Designing a minibinder against a DUF1493 family protein

The starting design was a 66-residue minibinder that laid two helices against a DUF1493 family protein from Flavobacteriales.

Target sequence: MEKIGAKYSEVKNAILEVKILTANCCGIKYSKINLNKSFYQDFKVYELDWDSFLEEYEKKFNSNLYGLKYGRFFPEVEDQIINLKATPRIIFYKLLSLFDKKYKLELQKLNSRFKKDLGKLTVGDIVLSVLAKKFVERKNVKLVLTK

Starting binder sequence: MRHYPFLSPAEVAFADRLAERELRELLRKKGIPPGSPEGRYYRALVEIVFAGQMAARHERRERAAA

This is the structural model for those sequences.
């Protein structure tokens, strides 16, 4: 497990700056942003917001998140297309199920959509990455406060 | 852009460049020629995906401002 040393003031500043960046780039109310919130699972961030976030991240911290693979944490465009194609049938079978119970089974089959086990990328992961000056995940590092 | 009057021309251009990048990668991965009928079909789908992302961003920003 890699150790990251930082002063308390540096940690507080990184938290503040990452929360501001998240609010501005992703359109999230500042008060709803805390370290355990995930960009996709909690905030539903996709390419548009994330690429904007990465551009501003690089400017603000003079570093980048090299090694962060979008597809590990967010649905790819291809997966978004699969979900898009399924939507009209889901709506159609919801309407039909009001009249015939057999369509509830078909709706359950459609709602059993492509399962993809995405990792969680949290605000805390980004804060630690700021302090490490490279992309790190919280599970792989330990923060050690220095004087 | 009439569907998203709240977006500046620069924001629309950024979204268009990103959508084009994603489309090119998708077609390359699937082996689909960009000018083909199937390529134009995927272009339309990618445009719909990004229109949805723009609408969702706007909705979040409206809620955050309230």
């Amino acid at each position: 497990m890699e150790k990251i040393g930082a002063k308390y003031s540096e940690v507080k500043n990184a938290i503040l700056e990452v929360k501001i960046l998240t609010a501005n780039c992703c359109g999230i109310k500042y008060s709803k942003i805390n370290l355990n919130k995930s960009f996709y699972q909690d905030f539903k961030v996709y390419e548009l917001d994330w690429d904007s976030f990465l551009e501003e991240y690089e400017k603000k911290f003079n570093s980048n998140l090299y090694g962060l693979k979008y597809g590990r944490f967010f649905p790819e465009v291809e997966d978004q297309i699969i979900n898009l194609k399924a939507t009209p049938r889901i709506i159609f079978y919801k309407l039909l199920s009001l009249f015939d119970k057999k369509y509830k089974l078909e709706l359950q089959k459609l709602n059993s959509r492509f399962k993809k086990d995405l990792g969680k990328l949290t605000v805390g992961d980004i804060v630690l990455s700021v302090l490490a000056k490279k992309f790190v995940e919280r599970k792989n590092v330990k923060l050690v406060l220095t004087k | 852009m009439r569907h998203y009057p709240f977006l500046s021309p620069a924001e629309v251009a950024f979204a268009d460049r990103l959508a084009e990048r994603e489309l090119r990668e998708l077609l390359r991965k699937k082996g689909i020629p960009p000018g083909s009928p199937e390529g134009r079909y995927y272009r339309a789908l990618v445009e719909i995906v990004f229109a949805g992302q723009m609408a969702a961003r706007h909705e979040r920003r409206e809620r955050a401002a309230a």

All structures and binding effects described here were computed, not measured.

The binder's first helix faced acidic side chains, with R21 forming a salt bridge to target D51, and K29 and K30 to target E78. On the second helix, L45, I48, V49 and F50 covered target V77, Q80, I81 and L84. Further along, Q53 hydrogen-bonded to target E47, L48 and Q80, while R57 and R60 paired with target D49. Each mutant was made from the running best, initially this design, and only improvements were carried forward.

The first mutant combined F14→M and L26→F. F14 had rested on target L48, D51 and S52, and L26 on target E78. The short version for this pair: likely no change in predicted binding. M14 kept only target L48, while F26 added target I81, so a loss and a gain may have cancelled.

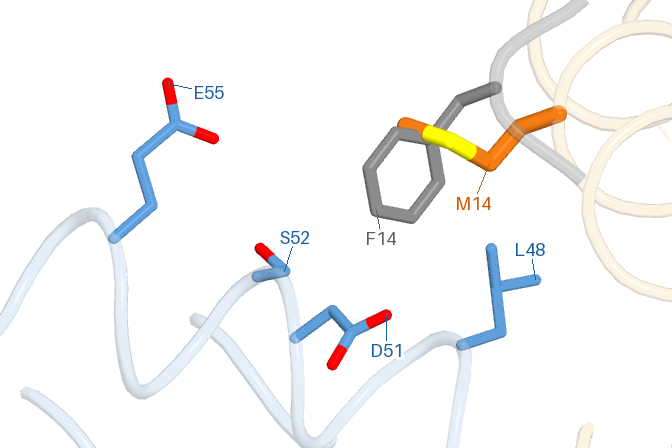
F14→M beside target L48, D51, S52 and E55, with the old side chain gray, the new one orange and target residues blue. Here and below, any dashes link polar atoms that lie close in one sampled model; the description keeps to bonds found in a majority of the models.

K30→L and Q53→L replaced a lysine paired with target E78 and a glutamine bonded to target E47, L48 and Q80. Following these mutations, the binder was predicted to bind far less tightly. No reliable pose emerged. Leucine's side chain can form neither salt bridges nor hydrogen bonds, so either loss could have mattered.

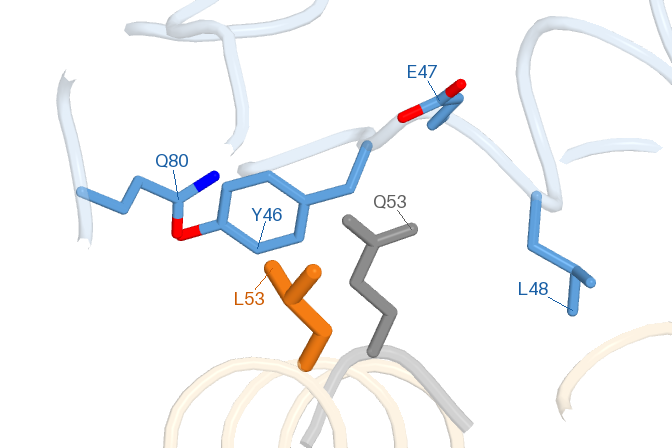
Q53→L beside target Y46, E47, L48 and Q80.

F14→H and I48→R changed the ring lying on target L48, D51 and S52 and the isoleucine on target L84. What they did to predicted binding was strengthen it, and this mutant became the running best. H14 hydrogen-bonded to target D51, R48 still lay against target L84, and Q53 gained a bond to the backbone of target E47. A hydrogen-bond donor and a positive charge both plausibly suited this acidic surface, though their effects were not separated.

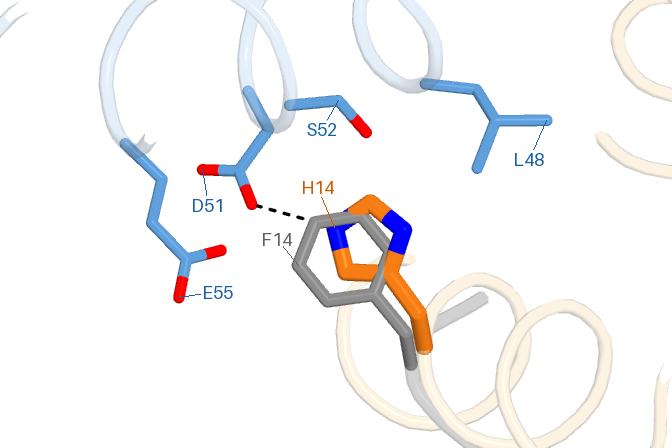
F14→H beside target L48, D51, S52 and E55.

R48→S and V49→M altered neighbours that had touched target L84 and target Q80 and I81, respectively. The short version: likely worse binding, by prediction. M49 spread across target V77, Q80, I81 and L84, but S48 made no lasting contact, and F50 left target V77. The methionine's wider reach apparently did not offset the losses.

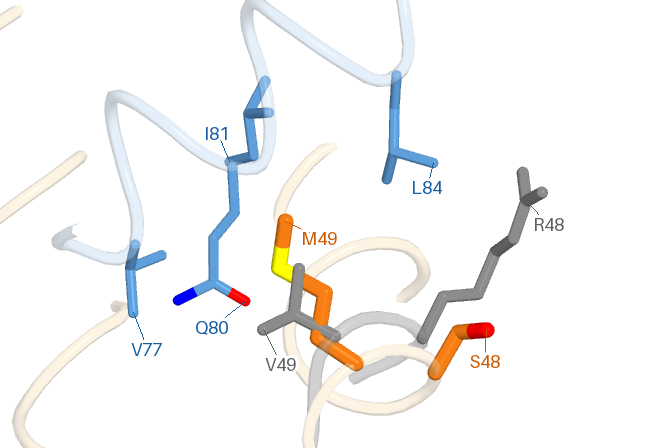
V49→M and R48→S beside target V77, Q80, I81 and L84.

L26→Y and Y41→I replaced residues resting on target E78 and K85, respectively. Following these mutations, the binder was expected to hold less tightly. Y26 merely kept target E78, while I41 lost target K85, perhaps because isoleucine lacked the ring's reach.

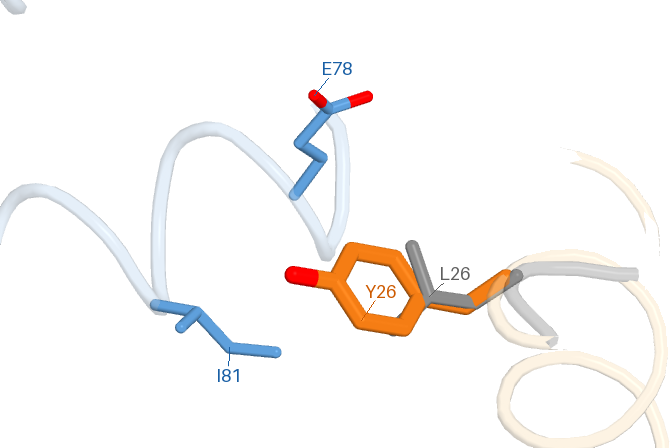
L26→Y beside target E78 and I81.

L45→V came with R57→M. L45 had touched target I81, while R57 had paired with target D49 and hydrogen-bonded to target S52 and the backbone of target L48. What the pair did to modelled binding was weaken it. V45 retained target I81, M57 only leaned on target L48, and binder K29 lost its bridge to target E78. The smaller valine or uncompensated polar losses could have been responsible.

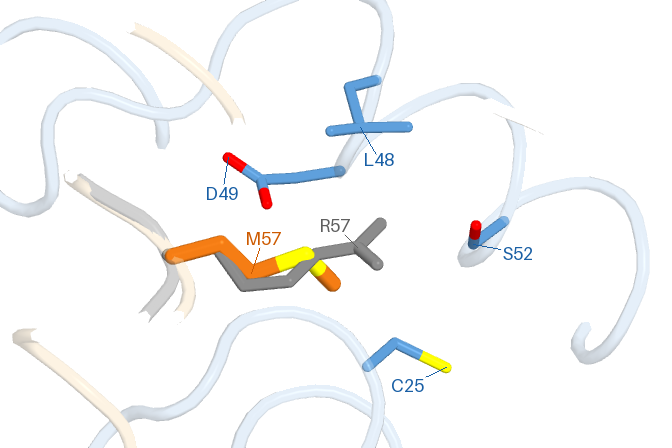
R57→M beside target C25, L48, D49 and S52.

A15→E and Q53→I changed an alanine grazing target L48 and the glutamine bonded to target E47, L48 and Q80. The short version: far worse predicted binding. The binder could not be placed with confidence. Isoleucine could not replace the amide's hydrogen bonds, and the added acid may have been repelled by the target.

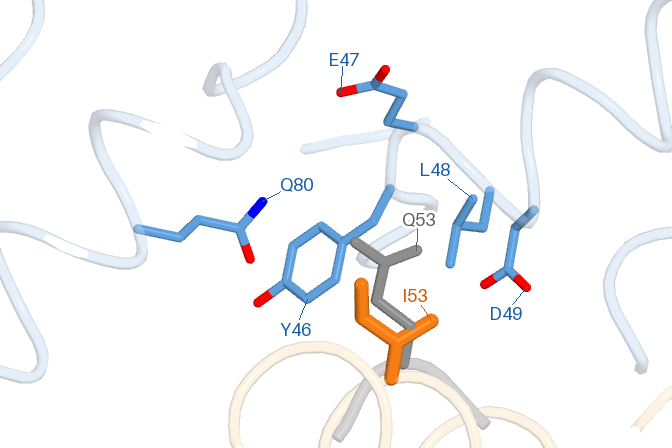
Q53→I beside target Y46, E47, L48, D49 and Q80.

R57→L alone replaced the arginine that engaged target L48, D49 and S52. Following this mutation, the binder was predicted to bind more tightly, and it became the running best. L57 settled against target C26, R60 reached target G27, and R61 bonded to the backbone of target N24. A closer fit along this stretch probably outweighed the lost salt bridge. The earlier methionine had not made the contact with target C26.

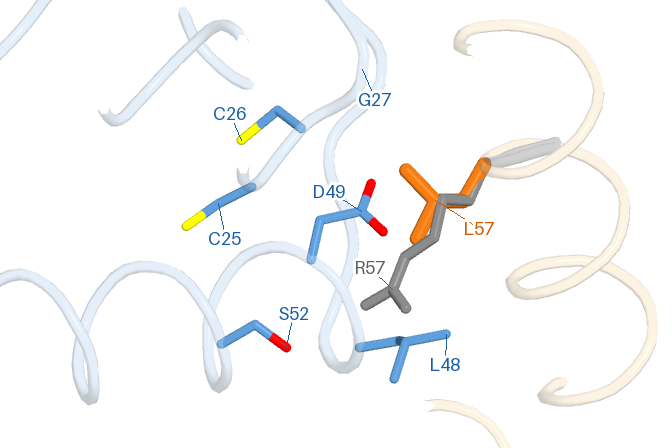
R57→L beside target C25, C26, G27, L48, D49 and S52.

E22→S came with Q53→F. E22 had touched target V77 near the like charge of target E47, and Q53 had bonded to target E47, L48 and Q80. What they did to computed binding was weaken it. S22 made only glancing contact, while F53 lay on target Y46, L48 and Q80 without hydrogen bonds. Any relief of charge repulsion seemed too small to cover these losses.

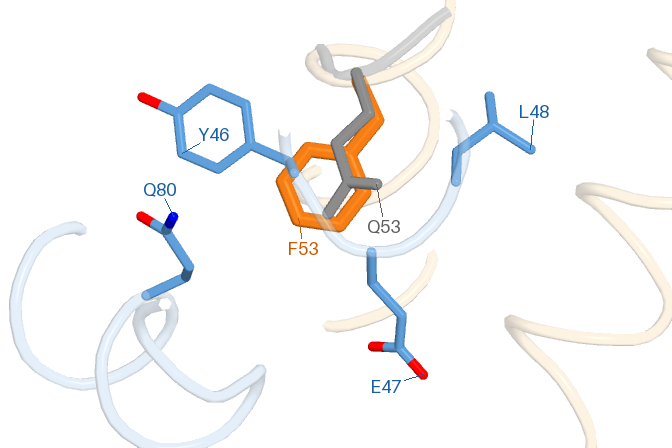
Q53→F beside target Y46, E47, L48 and Q80.

R60→H changed an arginine that bonded to the backbone of target C26, touched target G27 and paired with target D49. The short version for R60→H: much worse predicted binding. There was no dependable pose to inspect, but histidine, shorter and mostly neutral, probably could not span those partners.

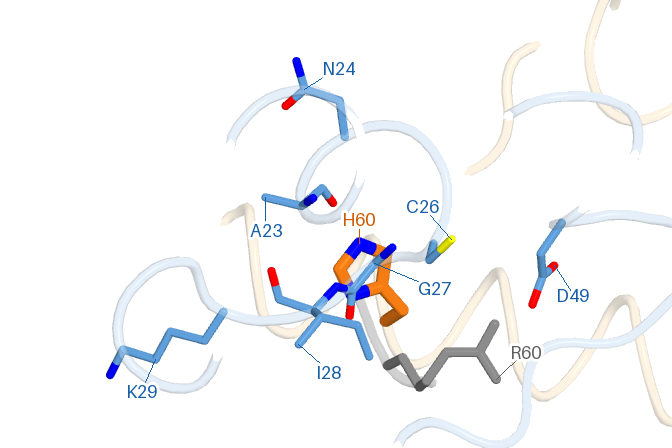
R60→H, laid onto the earlier design's pose, beside target N24, C26, G27 and D49.

A15→V and L26→T replaced residues touching target L48 and E78, respectively. Following these mutations, the binder was expected to bind less tightly. V15 stayed on target L48, but T26 had no stable partner, suggesting that threonine was too short to reach target E78.

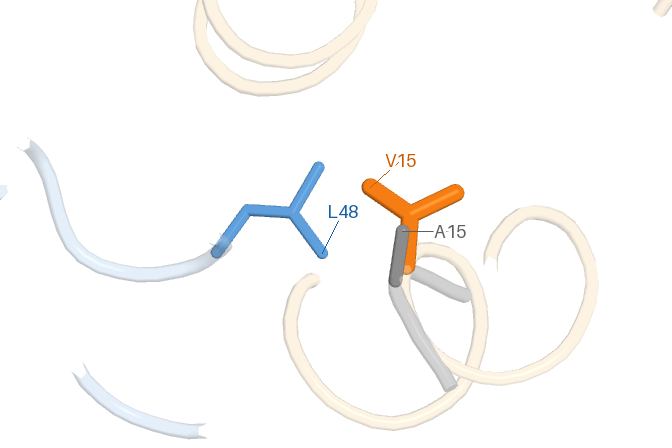
A15→V beside target L48.

A56→R and R61→K changed an alanine with no lasting contact and the arginine bonded to the backbone of target N24. What they did to predicted binding was leave it about as it was. R56 brushed target Y46, and K61 skimmed target N24, C25 and G27. The lost hydrogen bond was perhaps worth little.

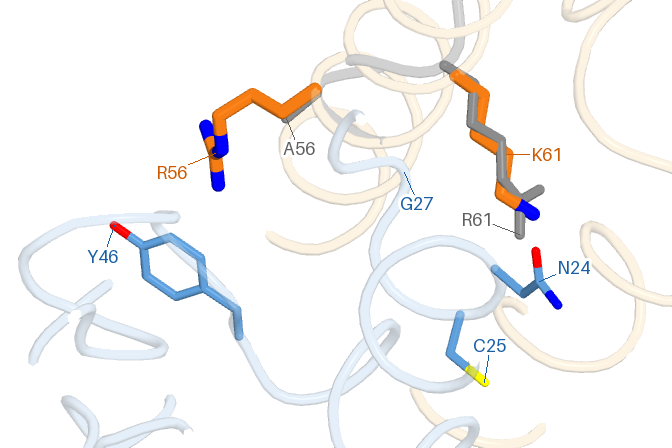
R61→K and A56→R beside target N24, C25, G27 and Y46.

H14→E and K29→I replaced the binder's partners for target D51 and E78, respectively. The short version: far worse binding in the prediction. No trustworthy pose was found. Glutamate would likely repel target D51, and isoleucine could not keep the salt bridge, so both may have contributed.

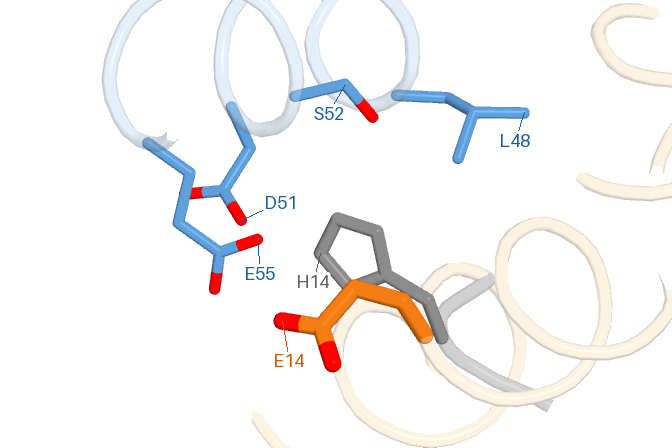
H14→E, laid onto the earlier design's pose, beside target L48, D51, S52 and E55.

L18→V and A56→R changed a leucine on target E47 and D51 and the unengaged alanine. Following these mutations, the binder was predicted to bind about as tightly as the running best. V18 kept only target D51 and R56 grazed target Y46, both apparently minor changes.

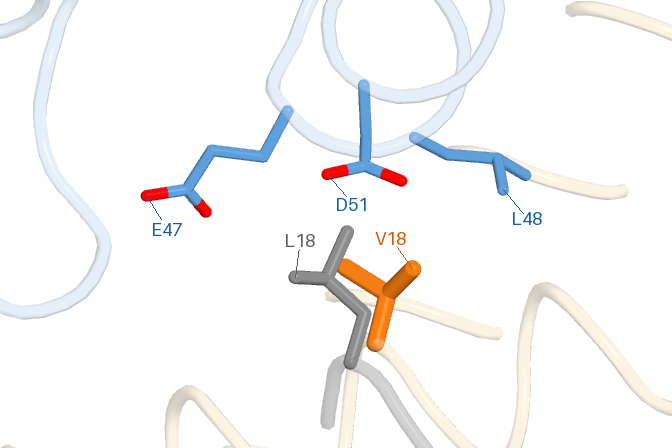
L18→V beside target E47, L48 and D51.

L45→F enlarged a side chain resting on target I81. What it did to modelled binding was leave it essentially unchanged. F45 reached target I81, L84 and K85, and these wider contacts did not explain the absence of a gain.

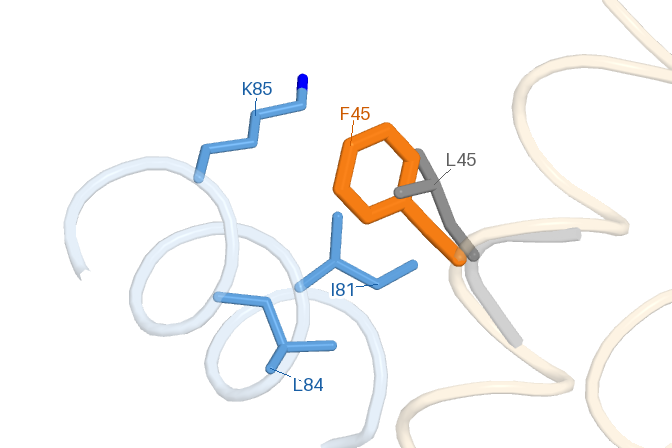
L45→F beside target I81, L84 and K85.

K29→H and Q53→S replaced the binder lysine paired with target E78 and the glutamine bonded to target E47, L48 and Q80. The short version: likely worse binding, as computed. H29 lost steady contact. S53 bonded to the backbone of target Y46 and L48 but missed target E47 and Q80, so its short reach, the lost salt bridge or both probably mattered.

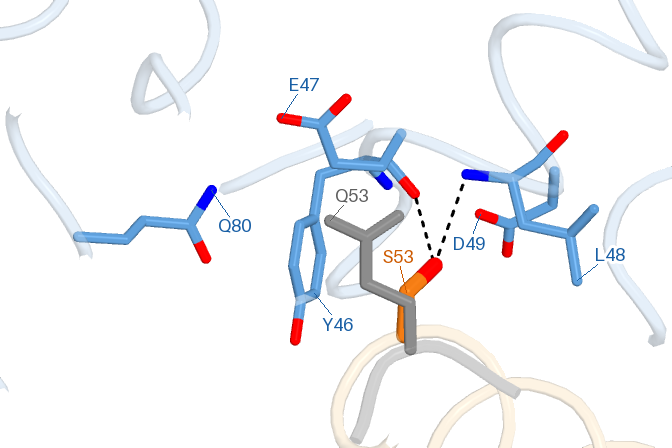
Q53→S beside target Y46, E47, L48, D49 and Q80.

H14→R and A56→R changed the histidine bonded to target D51 and the alanine that lacked a partner. Following these mutations, the binder was predicted to bind more tightly, and it became the running best. R14 formed salt bridges with target D51 and E55, hydrogen-bonded to target S52 and lay on target L48, while R21 gave up its bridge to target D51. R56 rested on target Y46. A56→R had appeared in two neutral mutants, which hinted at a larger role for R14, but neither mutation was tested alone.

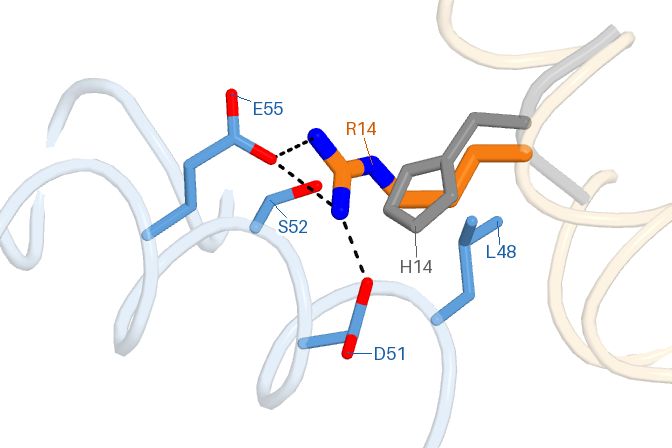
H14→R beside target L48, D51, S52 and E55.

M54→I replaced a methionine lying on target L48. What it did to predicted binding was leave it much the same. I54 barely reached target L48, but L57 now touched that residue, possibly compensating.

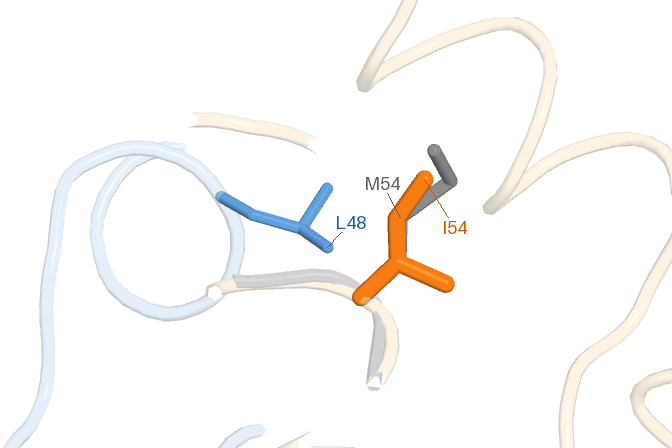
M54→I beside target L48.

The best design overall carried F14→R (by way of histidine), I48→R, A56→R and R57→L. It had a confidently modelled interface and was predicted to bind far better than the start.

Final binder sequence: MRHYPFLSPAEVARADRLAERELRELLRKKGIPPGSPEGRYYRALVERVFAGQMARLHERRERAAA

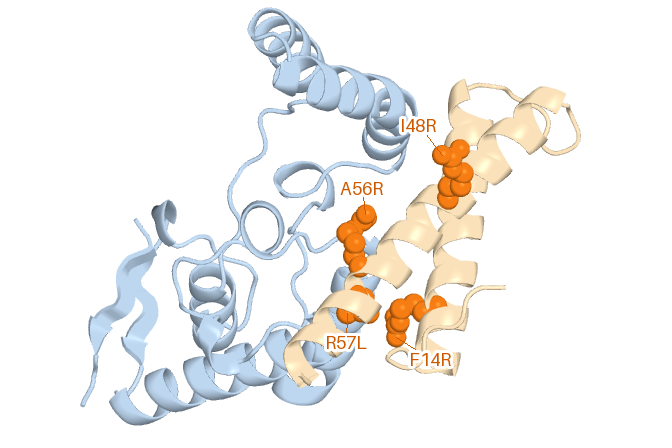
The whole final complex, with the target pale blue, the binder pale orange and side chains that differ from the start as orange spheres.

The predictions favored long, positive side chains facing the target's acids: R14 at target D51 and E55, K29 and K30 at target E78, and R60 between target D49 and the backbone of target C26. They also favored glutamine at binder position 53, bonding to target E47, L48 and Q80. Every mutant lacking it fared worse, although each carried a second mutation. At binder position 57, however, leucine against target C26 was preferred to a salt-bridging arginine.

Around these positions, the predictions favored side chains long enough to stay in contact: L26 on target E78, Y41 on target K85 and R48 on target L84. Binder positions 18, 45, 54 and 61 each tolerated a fairly conservative change. The choices to avoid were histidine at binder position 60 and, judging from paired mutations, acids at binder positions 14 and 15, replacement of Q53 or the lysines facing target E78, and short side chains at binder positions 26 and 48.